# Antibody Fv mutations against a Capnocytophaga GH-E family nuclease

Target, a GH-E family nuclease from Capnocytophaga (possibly one domain of it): MDLLGLTRGKRVKDLPKNLQRRPKWRKETKDYLYENSEKTEDGKYISAKTGNPIEPGDEIIGHQNQSWREYQEATENQNKTRREVIDDYNDLSNLGFEDKRESSSDGGKYRGYEH

Starting Fv, with heavy chain (HC) and light chain (LC) each numbered sequentially: VH: EVQLVESGGGLIQPGGSLRLSCAASGLTVSDYDMSWVRQAPGKGLEWVSVIEEDGDTAYADSVKGRFTISRDNSKNTLYLQMNSLRAEDTAVYYCARLGFLKSSWGQGTLVTVSS VL: DIQMTQSPSSLSASVGDRVTITCQASQDISNKLNWYQQKPGKAPKLLIYDASKLQTGVPSRFSGSGSGTDFTFTISSLQPEDIATYYCQQRKSLPYTFGQGTRLEIK

Structure prediction before any mutation:
């Protein structure tokens, strides 16, 4: 076992500096998702995780294929520049809307997003 | 409607200095990556510099150490300080928001570096 | 730096022709490739982003394809207003380099 009974996780402080701080969403990224994400007939966004309608104001952006935690731990990302990290964070192919109430109930397993 | 209006171009001797300005309306310069792109007469487009949303900067090798990009958020204005100008810096200089989904361009300002 | 090589450098075609322009990157850029149109005396205009996605308001005769290092821009049926110079630009990594351009003329 490594520290405190953890098996293979890295602590944030042990990561390269460019991977320590979670990036912010670019304004263009947010604009794209609000303009182009799937909606119900009555205009509610649809959760990419569950398929359920999201009440207005409860939508958050989530990473769909690789979470921020998984990204931070991946060997191929350890030498990325800060700009590359921000670009990967904002990769539209890995993004979708989620319901903040559903994400909270999942216990934080998919914490790859920003409000 | 986004408008980007460049100014400050003109005729300058080699070794001289010039500051270009780009006044923006319809977008907030600090919300986006803002770039300078130049085009020598009869030639193609050459990316020159960017200032990112977070304030990080990058430069083409041909201008590193001589040009400095900056912005004044209170005036919603982008700048390019050009020092040690050379004949090969002669070009129309465009201010641009070069998003990954949208772009906005000014009409350009001519800089001529000639003896 | 990632170098972008366009072919051809210039091209003449007739109205109604299918036009193809290619762009090659010196290293893998995934799909991070944009196509711009620049008409004489005007600033460039974005037509296609992420290799294949059409910008809002751009006619459907314009299209793009490719991934990795080899990219293609196509005008399916050339119109008189398409006289311009076309540029590719990679957006994978700084510096965001342009190709040298392809000047398109109508016969």
């Amino acid at each position: 076992m490594d520290l405190l009974g953890l098996t293979r996780g890295k602590r944030v402080k042990d990561l390269p500096k460019n991977l320590q701080r979670r990036p912010k969403w670019r304004k263009e990224t947010k604009d794209y998702l609000y303009e182009n994400s799937e909606k119900t007939e009555d205009g509610k966004y649809i959760s990419a995780k569950t398929g359920n309608p999201i009440e207005p104001g409860d939508e958050i952006i989530g990473h769909q294929n690789q979470s921020w935690r998984e990204y931070q731990e991946a060997t191929e990302n350890q030498n990325k520049t800060r700009r590359e990290v921000i670009d990967d964070y904002n990769d539209l192919s890995n993004l979708g809307f989620e319901d903040k109430r559903e994400s909270s109930s999942d216990g934080g397993k998919y914490r790859g997003y920003e409000h | 409607e986004v408008q980007l209006v460049e100014s400050g171009g003109g005729l300058i001797q080699p070794g001289g200095s010039l500051r270009l300005s780009c006044a923006a309306s319809g977008l907030t310069v600090s919300d986006y990556d803002m770039s300078w792109v130049r085009q020598a007469p009869g030639k193609g487009l050459e990316w020159v510099s960017v200032i990112e949303e977070d304030g990080d900067t990058a430069y083409a090798d041909s201008v590193k150490g001589r040009f400095t990009i900056s912005r004044d958020n209170s005036k919603n204005t982008l700048y390019l300080q050009m020092n040690s100008l050379r004949a090969e810096d002669t070009a129309v200089y465009y201010c641009a928001r070069l998003g990954f989904l949208k772009s906005s361009w000014g009409q350009g300002t001519l800089v001529t570096v000639s003896s | 730096d990632i170098q972008m090589t366009q072919s051809p450098s210039s091209l003449s075609a007739s109205v109604g022709d299918r036009v193809t322009i290619t762009c090659q990157a010196s290293q893998d850029i995934s799909n991070k490739l944009n196509w711009y149109q620049q008409k004489p005396g005007k600033a460039p205009k974005l037509l296609i982003y992420d290799a294949s996605k059409l910008q809002t308001g751009v006619p459907s005769r314009f299209s793009g394809s490719g991934s990795g290092t080899d990219f293609t821009f196509t005008i399916s049926s050339l119109q008189p207003e398409d006289i311009a110079t076309y540029y590719c630009q990679q957006r994978k990594s700084l510096p965001y380099t342009f190709g040298q351009g392809t000047r398109l003329e109508i016969k």

All structures, and all effects of mutations on binding, were computed rather than measured.

## Candidate 1

HC A58D + HC F100Y + HC L101S was predicted to stabilize the complex relative to the starting Fv, and it became the parent. In CDR-H3, HC Phe100 had rested against target Arg26, Glu28, Thr29 and Leu92. The tyrosine gave up Arg26 but kept the other contacts, including a backbone hydrogen bond to Glu28, and added a hydrogen bond to Thr29. HC Ser101 still touched target Tyr32 but lost the leucine's contacts with Glu28 and Leu92. Position 58, in CDR-H2, made no steady contact before or after.

Elsewhere, salt bridges formed from HC Arg97 to target Glu28 and from LC Lys32 to target Asp91, while HC Lys102 lost its backbone hydrogen bond to Glu28 and LC Tyr96 stopped packing against target Arg83. The new polar pairings may have outweighed the losses, though the gain cannot be assigned to any one mutation.

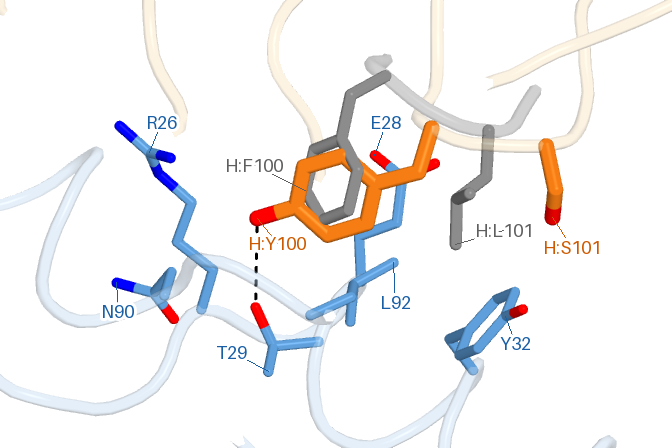
HC F100Y + HC L101S, with old side chains in gray, new ones in orange, and target Arg26, Glu28, Thr29, Tyr32, Asn90 and Leu92 in blue. Here and below, any dashes link polar atoms that lie close in one sampled model; the text follows the consensus of the predictions, so the two can differ.

## Candidate 2

LC L94Y left predicted stability about the same, so the parent was kept. Leucine and tyrosine at this CDR-L3 position both lay against target Arg83, suggesting that either an aliphatic or an aromatic surface can cover the long arginine side chain. A new salt bridge between HC Asp33 and target Arg26 brought no evident benefit.

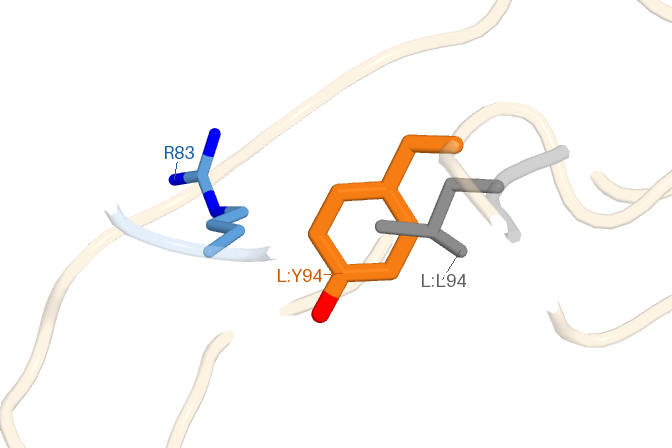
LC L94Y beside target Arg83.

## Candidate 3

With HC D31Y + HC D33Q, the modelled complex was about as stable as the parent's, and neither CDR-H1 mutation was retained. HC Tyr31 leaned on target Lys27 as the aspartate had, so that contact did not seem to need a negative charge. HC Gln33 only grazed target Arg26, replacing an aspartate that had no steady partner in the parent. HC Asp56 gained a salt bridge to target Arg83 while HC Glu53 lost a hydrogen bond to the Lys27 backbone, and these changes may have offset each other.

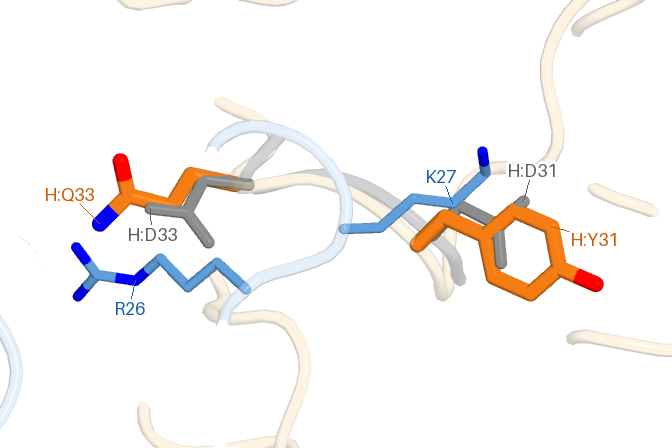
HC D31Y + HC D33Q with target Arg26 and Lys27.

## Candidate 4

HC D31E + HC D54N was predicted neither to stabilize nor to destabilize the complex, and the parent stood. The longer acid at HC position 31 preserved the packing on target Lys27. In CDR-H2, HC Asp54 had only brushed target Ile86, and the asparagine had no steady contact, so little was at stake there. HC Glu53 also stopped packing against target Arg26, at no apparent net cost.

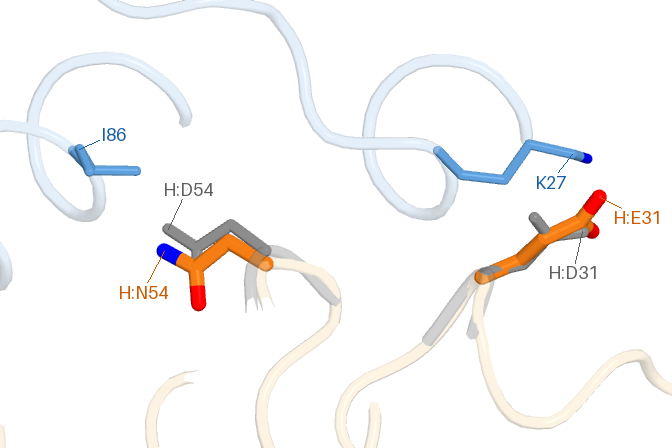
HC D31E + HC D54N with target Lys27 and Ile86.

## Candidate 5

HC T57L made no appreciable difference to predicted stability and was set aside. The CDR-H2 threonine had no steady contact with the target, and the leucine only just reached target Arg83. Such a glancing touch probably buried too little surface to matter.

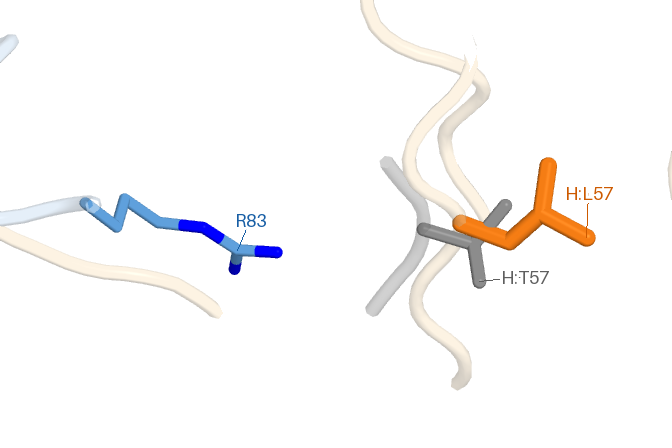
HC T57L near target Arg83.

## Candidate 6

HC D31W + LC K32R was predicted to destabilize the complex severely and was dropped. In the parent, HC Asp31 lay against target Lys27, and LC Lys32, in CDR-L1, paired with Asp91 in a target loop. The candidate could not be placed on the target with confidence, so its contacts are unknown. Tryptophan may have been too bulky, although tyrosine had been tolerated there, or arginine's broader head may have fitted poorly despite keeping the charge. The two possibilities could not be separated.

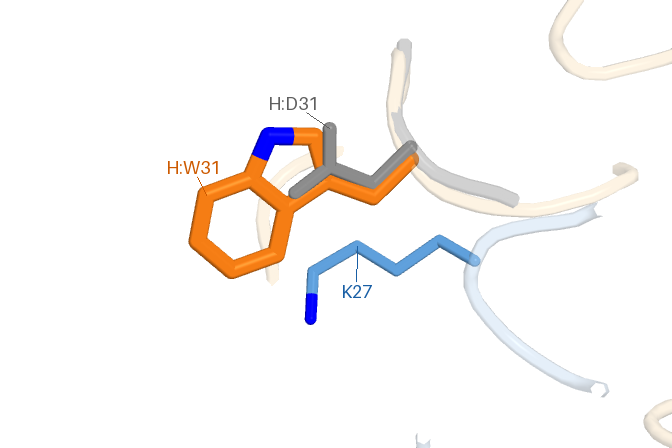
HC D31W near target Lys27, with the candidate laid onto the parent's pose.

## Candidate 7

HC Y32F + HC S101E also brought a large predicted destabilization, leaving the parent in place. HC Tyr32, in CDR-H1, had packed against target Glu28 and hydrogen-bonded to target Asp31. Phenylalanine lay against target Lys27 and Glu28 but had no hydroxyl to make that bond. HC Glu101 kept the serine's contact with target Tyr32 while bringing a negative charge close to target Glu35.

Glu28, Asp31 and Glu35 form an acidic stripe along one target helix. Removing a hydrogen-bond donor and adding a carboxylate beside that stripe could each have contributed.

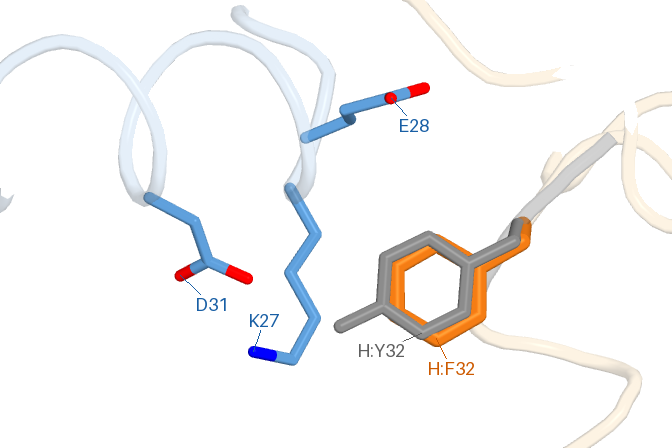
HC Y32F with target Lys27, Glu28 and Asp31.

## Candidate 8

For HC D56Y + HC Y100F + LC K32H, the prediction was a strongly destabilized complex, and the candidate went no further. Returning HC position 100 to phenylalanine kept the packing on target Glu28 and Leu92, but lost the contact and hydrogen bond with Thr29 and the backbone bond to Glu28. LC His32, shorter than lysine and mostly uncharged, only skimmed target Asp91 and Ser93 where there had been a salt bridge.

There were gains as well. HC Tyr56 packed against target Arg83, where the aspartate had made no steady contact, and LC Tyr49 hydrogen-bonded to target Asn36. HC Glu52 paired with target Arg26 but also came close to the like-charged target Asp87. That repulsion and the loss of polar contacts formed in candidate 1 were plausible causes, though no mutation was isolated.

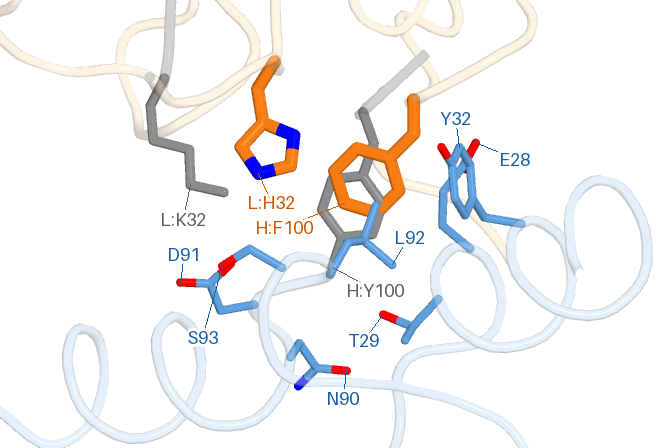
HC Y100F + LC K32H with target Glu28, Thr29, Asp91, Leu92, Ser93 and nearby residues.

## Candidate 9

HC K102M was predicted to leave stability essentially unchanged and was not carried forward. The CDR-H3 lysine had formed a salt bridge with target Glu35, whereas methionine made no steady contact. As a lone mutation, it indicated that this bridge was dispensable in the model, perhaps because pairing the charges only just repaid the cost of removing water from them.

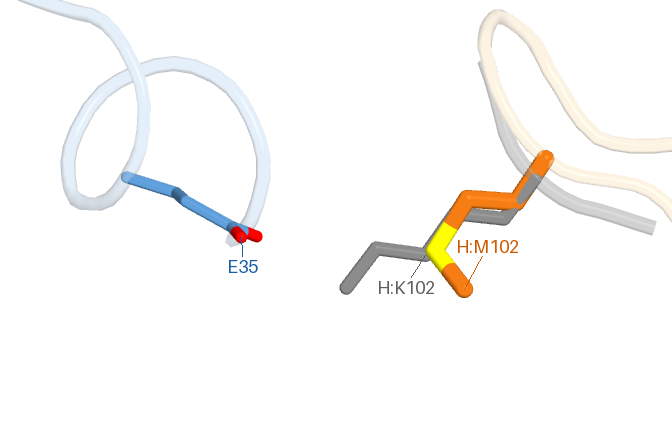
HC K102M near target Glu35.

## Candidate 10

HC R97H + LC K53G + LC Y96D was predicted to destabilize the complex, so the parent remained. At the base of CDR-H3, histidine scarcely reached target Glu28, with which HC Arg97 had formed a salt bridge. Glycine removed the light touch of LC Lys53, in CDR-L2, on target Tyr32. In CDR-L3, LC Asp96 traded the tyrosine's marginal contact with target Asp87 for a salt bridge to Arg83, and HC Asp33 gained one to target Arg26.

These new charge pairs did not rescue the candidate. Losing the Glu28 bridge may have been costly, but so may removing the LC aromatic ring or introducing a flexible glycine.

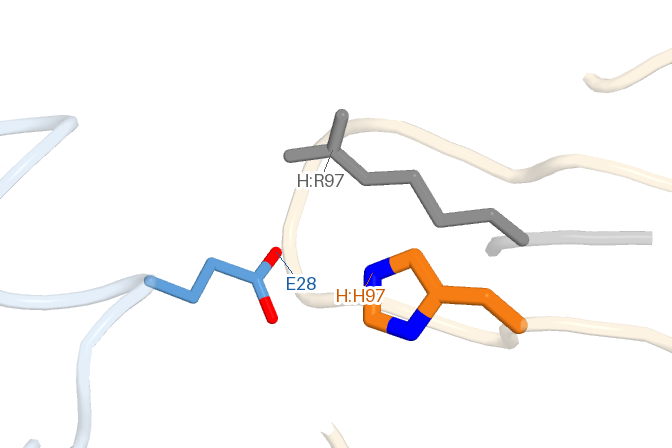
HC R97H beside target Glu28.

## Candidate 11

HC D33E + LC K92Y was predicted to stabilize the complex and became the new parent. HC Asp33 had bridged to target Arg83 in the starting Fv but had no steady contact in the outgoing parent. Glutamate, longer by a methylene, restored that salt bridge. In CDR-L3, LC Lys92 had just grazed target Asp87, and the tyrosine had no steady partner. HC Glu53 lost its hydrogen bond to the target Lys27 backbone. The Arg83 bridge was the most visible explanation, although an indirect contribution from LC Tyr92 could not be excluded.

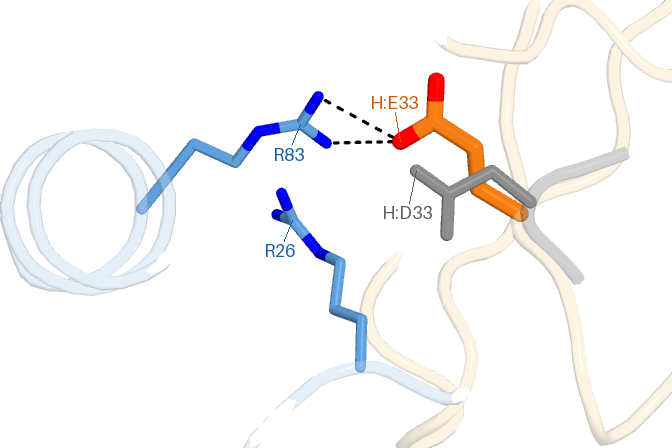
HC D33E with target Arg26 and Arg83.

## Candidate 12

Predicted stability held level with LC S52T, which was not adopted. Neither serine nor threonine at this CDR-L2 position engaged the target steadily, so the added methyl group presumably had nothing to act on.

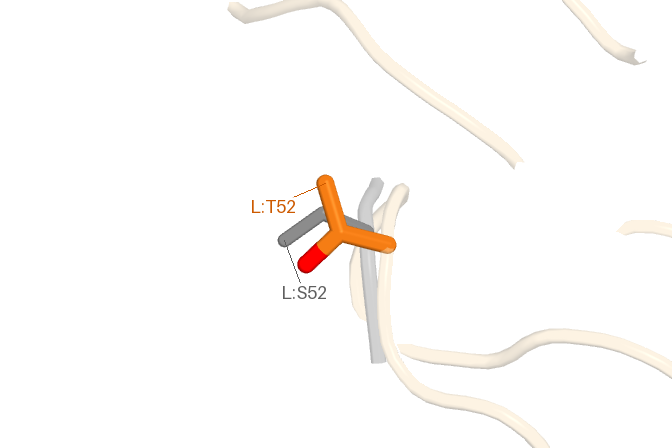
LC S52T, with no target residue close enough to be drawn.

## Candidate 13

HC D31A + HC S101P was predicted to destabilize the complex sharply and was discarded. The parent's HC Asp31 and HC Ser101 had rested on target Lys27 and Tyr32, respectively, but no reliable binding mode emerged for the candidate. Proline removes a backbone NH and restricts the chain, so it may have distorted CDR-H3 right beside HC Tyr100. Alanine may also have offered Lys27 too little surface.

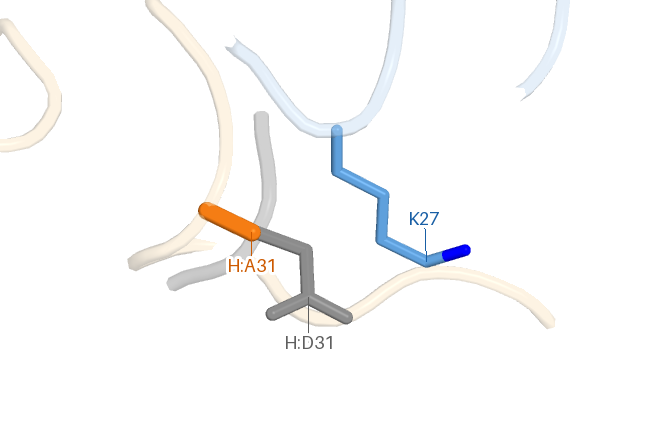
HC D31A near target Lys27, with the candidate superposed on the parent's pose.

## Candidate 14

HC E52P on its own was predicted to stabilize the complex, and it took over as the parent. The CDR-H2 glutamate had packed against target Arg83 and formed a salt bridge with it, whereas proline hardly touched it. The contacts therefore did not explain the gain. Proline may have held the loop in a favorable shape, or removing an acid may have eased charge crowding now that HC Glu33 also paired with Arg83.

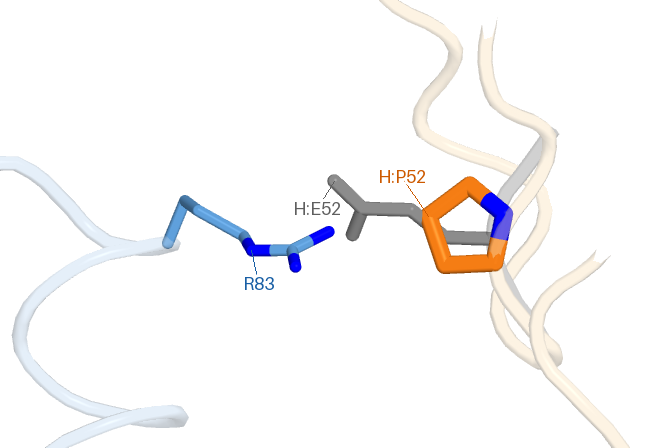
HC E52P beside target Arg83.

## Candidate 15

Reverting with HC E33D was predicted to destabilize the complex, so the glutamate stayed. Aspartate still formed a salt bridge with target Arg83, but HC Glu53 lost its bridge to target Arg26. The shorter side chain may have held Arg83 only through a shift that cost the other pairing. This single change supported a role for HC Glu33 in the gain seen with candidate 11.

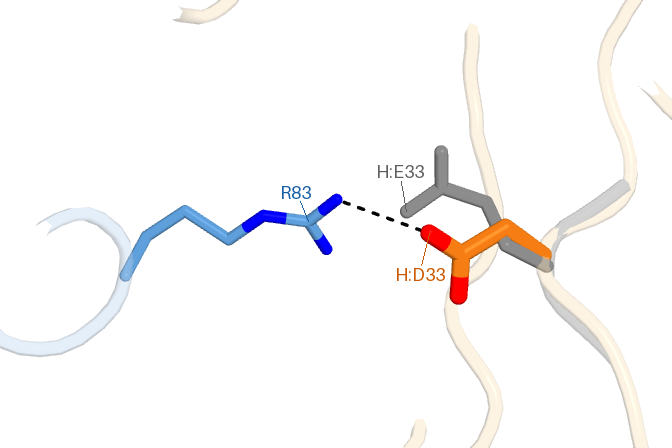
HC E33D beside target Arg83.

## Candidate 16

A large predicted destabilization followed HC Y100D, and the parent was retained. HC Tyr100 had packed against target Glu28, Thr29 and Leu92 and hydrogen-bonded to Thr29, while the aspartate candidate could not be confidently positioned. The mutation removed the ring and put a negative charge where Glu28 and the hydrophobic Leu92 had been its neighbors, both probably unfavorable.

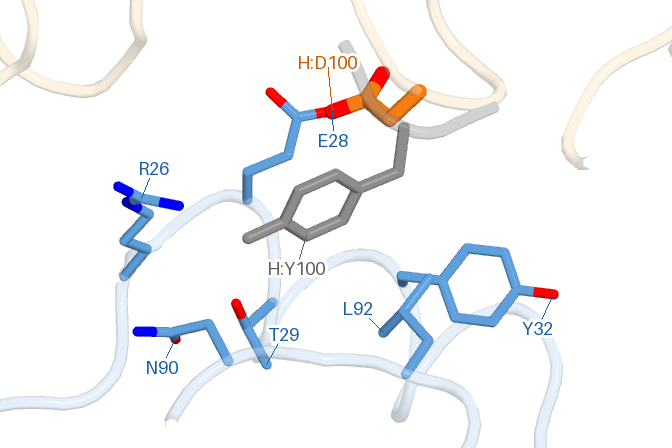
HC Y100D laid onto the parent's pose, with target Arg26, Glu28, Thr29, Tyr32, Asn90 and Leu92.

## The final design

Candidate 14 was the best overall, carrying HC D33E + HC E52P + HC A58D + HC F100Y + HC L101S + LC K92Y. Its interface was modelled with confidence, and the complex was predicted to be far more stable than that of the starting Fv.

Final sequence: VH: EVQLVESGGGLIQPGGSLRLSCAASGLTVSDYEMSWVRQAPGKGLEWVSVIPEDGDTDYADSVKGRFTISRDNSKNTLYLQMNSLRAEDTAVYYCARLGYSKSSWGQGTLVTVSS VL: DIQMTQSPSSLSASVGDRVTITCQASQDISNKLNWYQQKPGKAPKLLIYDASKLQTGVPSRFSGSGSGTDFTFTISSLQPEDIATYYCQQRYSLPYTFGQGTRLEIK

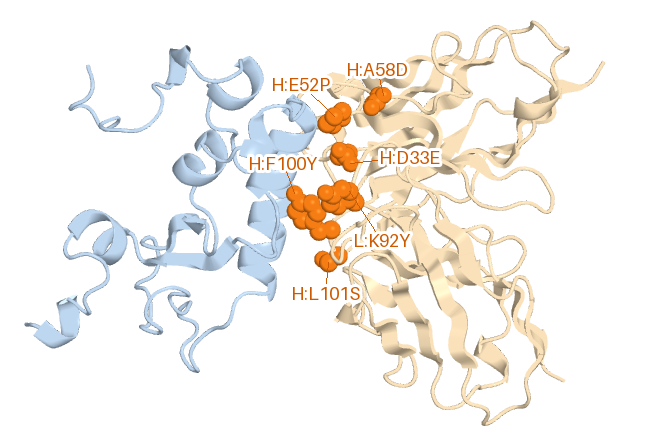
The whole final complex, with the target in pale blue, the Fv in pale orange and side chains that differ from the start as orange spheres.

## What this target wants from a binder

The predictions favored an aromatic ring at HC position 100 against target Glu28, Thr29 and Leu92, with tyrosine adding a hydrogen bond to Thr29. The target's acidic residues were best met by donors and positive charges: HC Tyr32 for Asp31, HC Arg97 for Glu28 and LC Lys32 for Asp91. Small, neutral HC Ser101 suited the contact with target Tyr32, joined by LC Tyr49 and LC Lys53. Apart from position 100, the evidence for these residues came from combined mutations and was less certain.

On the basic side, the predictions favored glutamate over aspartate at HC position 33 for target Arg83, with HC Glu53 pairing with Arg26 and proline rather than another acid at HC position 52. LC Tyr96 hydrogen-bonded to Arg83, and either leucine or tyrosine at LC position 94 could pack against it. HC position 31 tolerated aspartate, glutamate or tyrosine against target Lys27.

The clearest thing to avoid was aspartate at HC position 100. Glutamate or proline at HC position 101, tryptophan or alanine at HC position 31, and replacements of HC Tyr32, HC Arg97 or LC Lys32 were also suspect, though tested only in combination. Salt bridges alone were a poor guide to predicted stability, since the one from HC Lys102 was expendable and giving up the one from HC Glu52 came with a gain.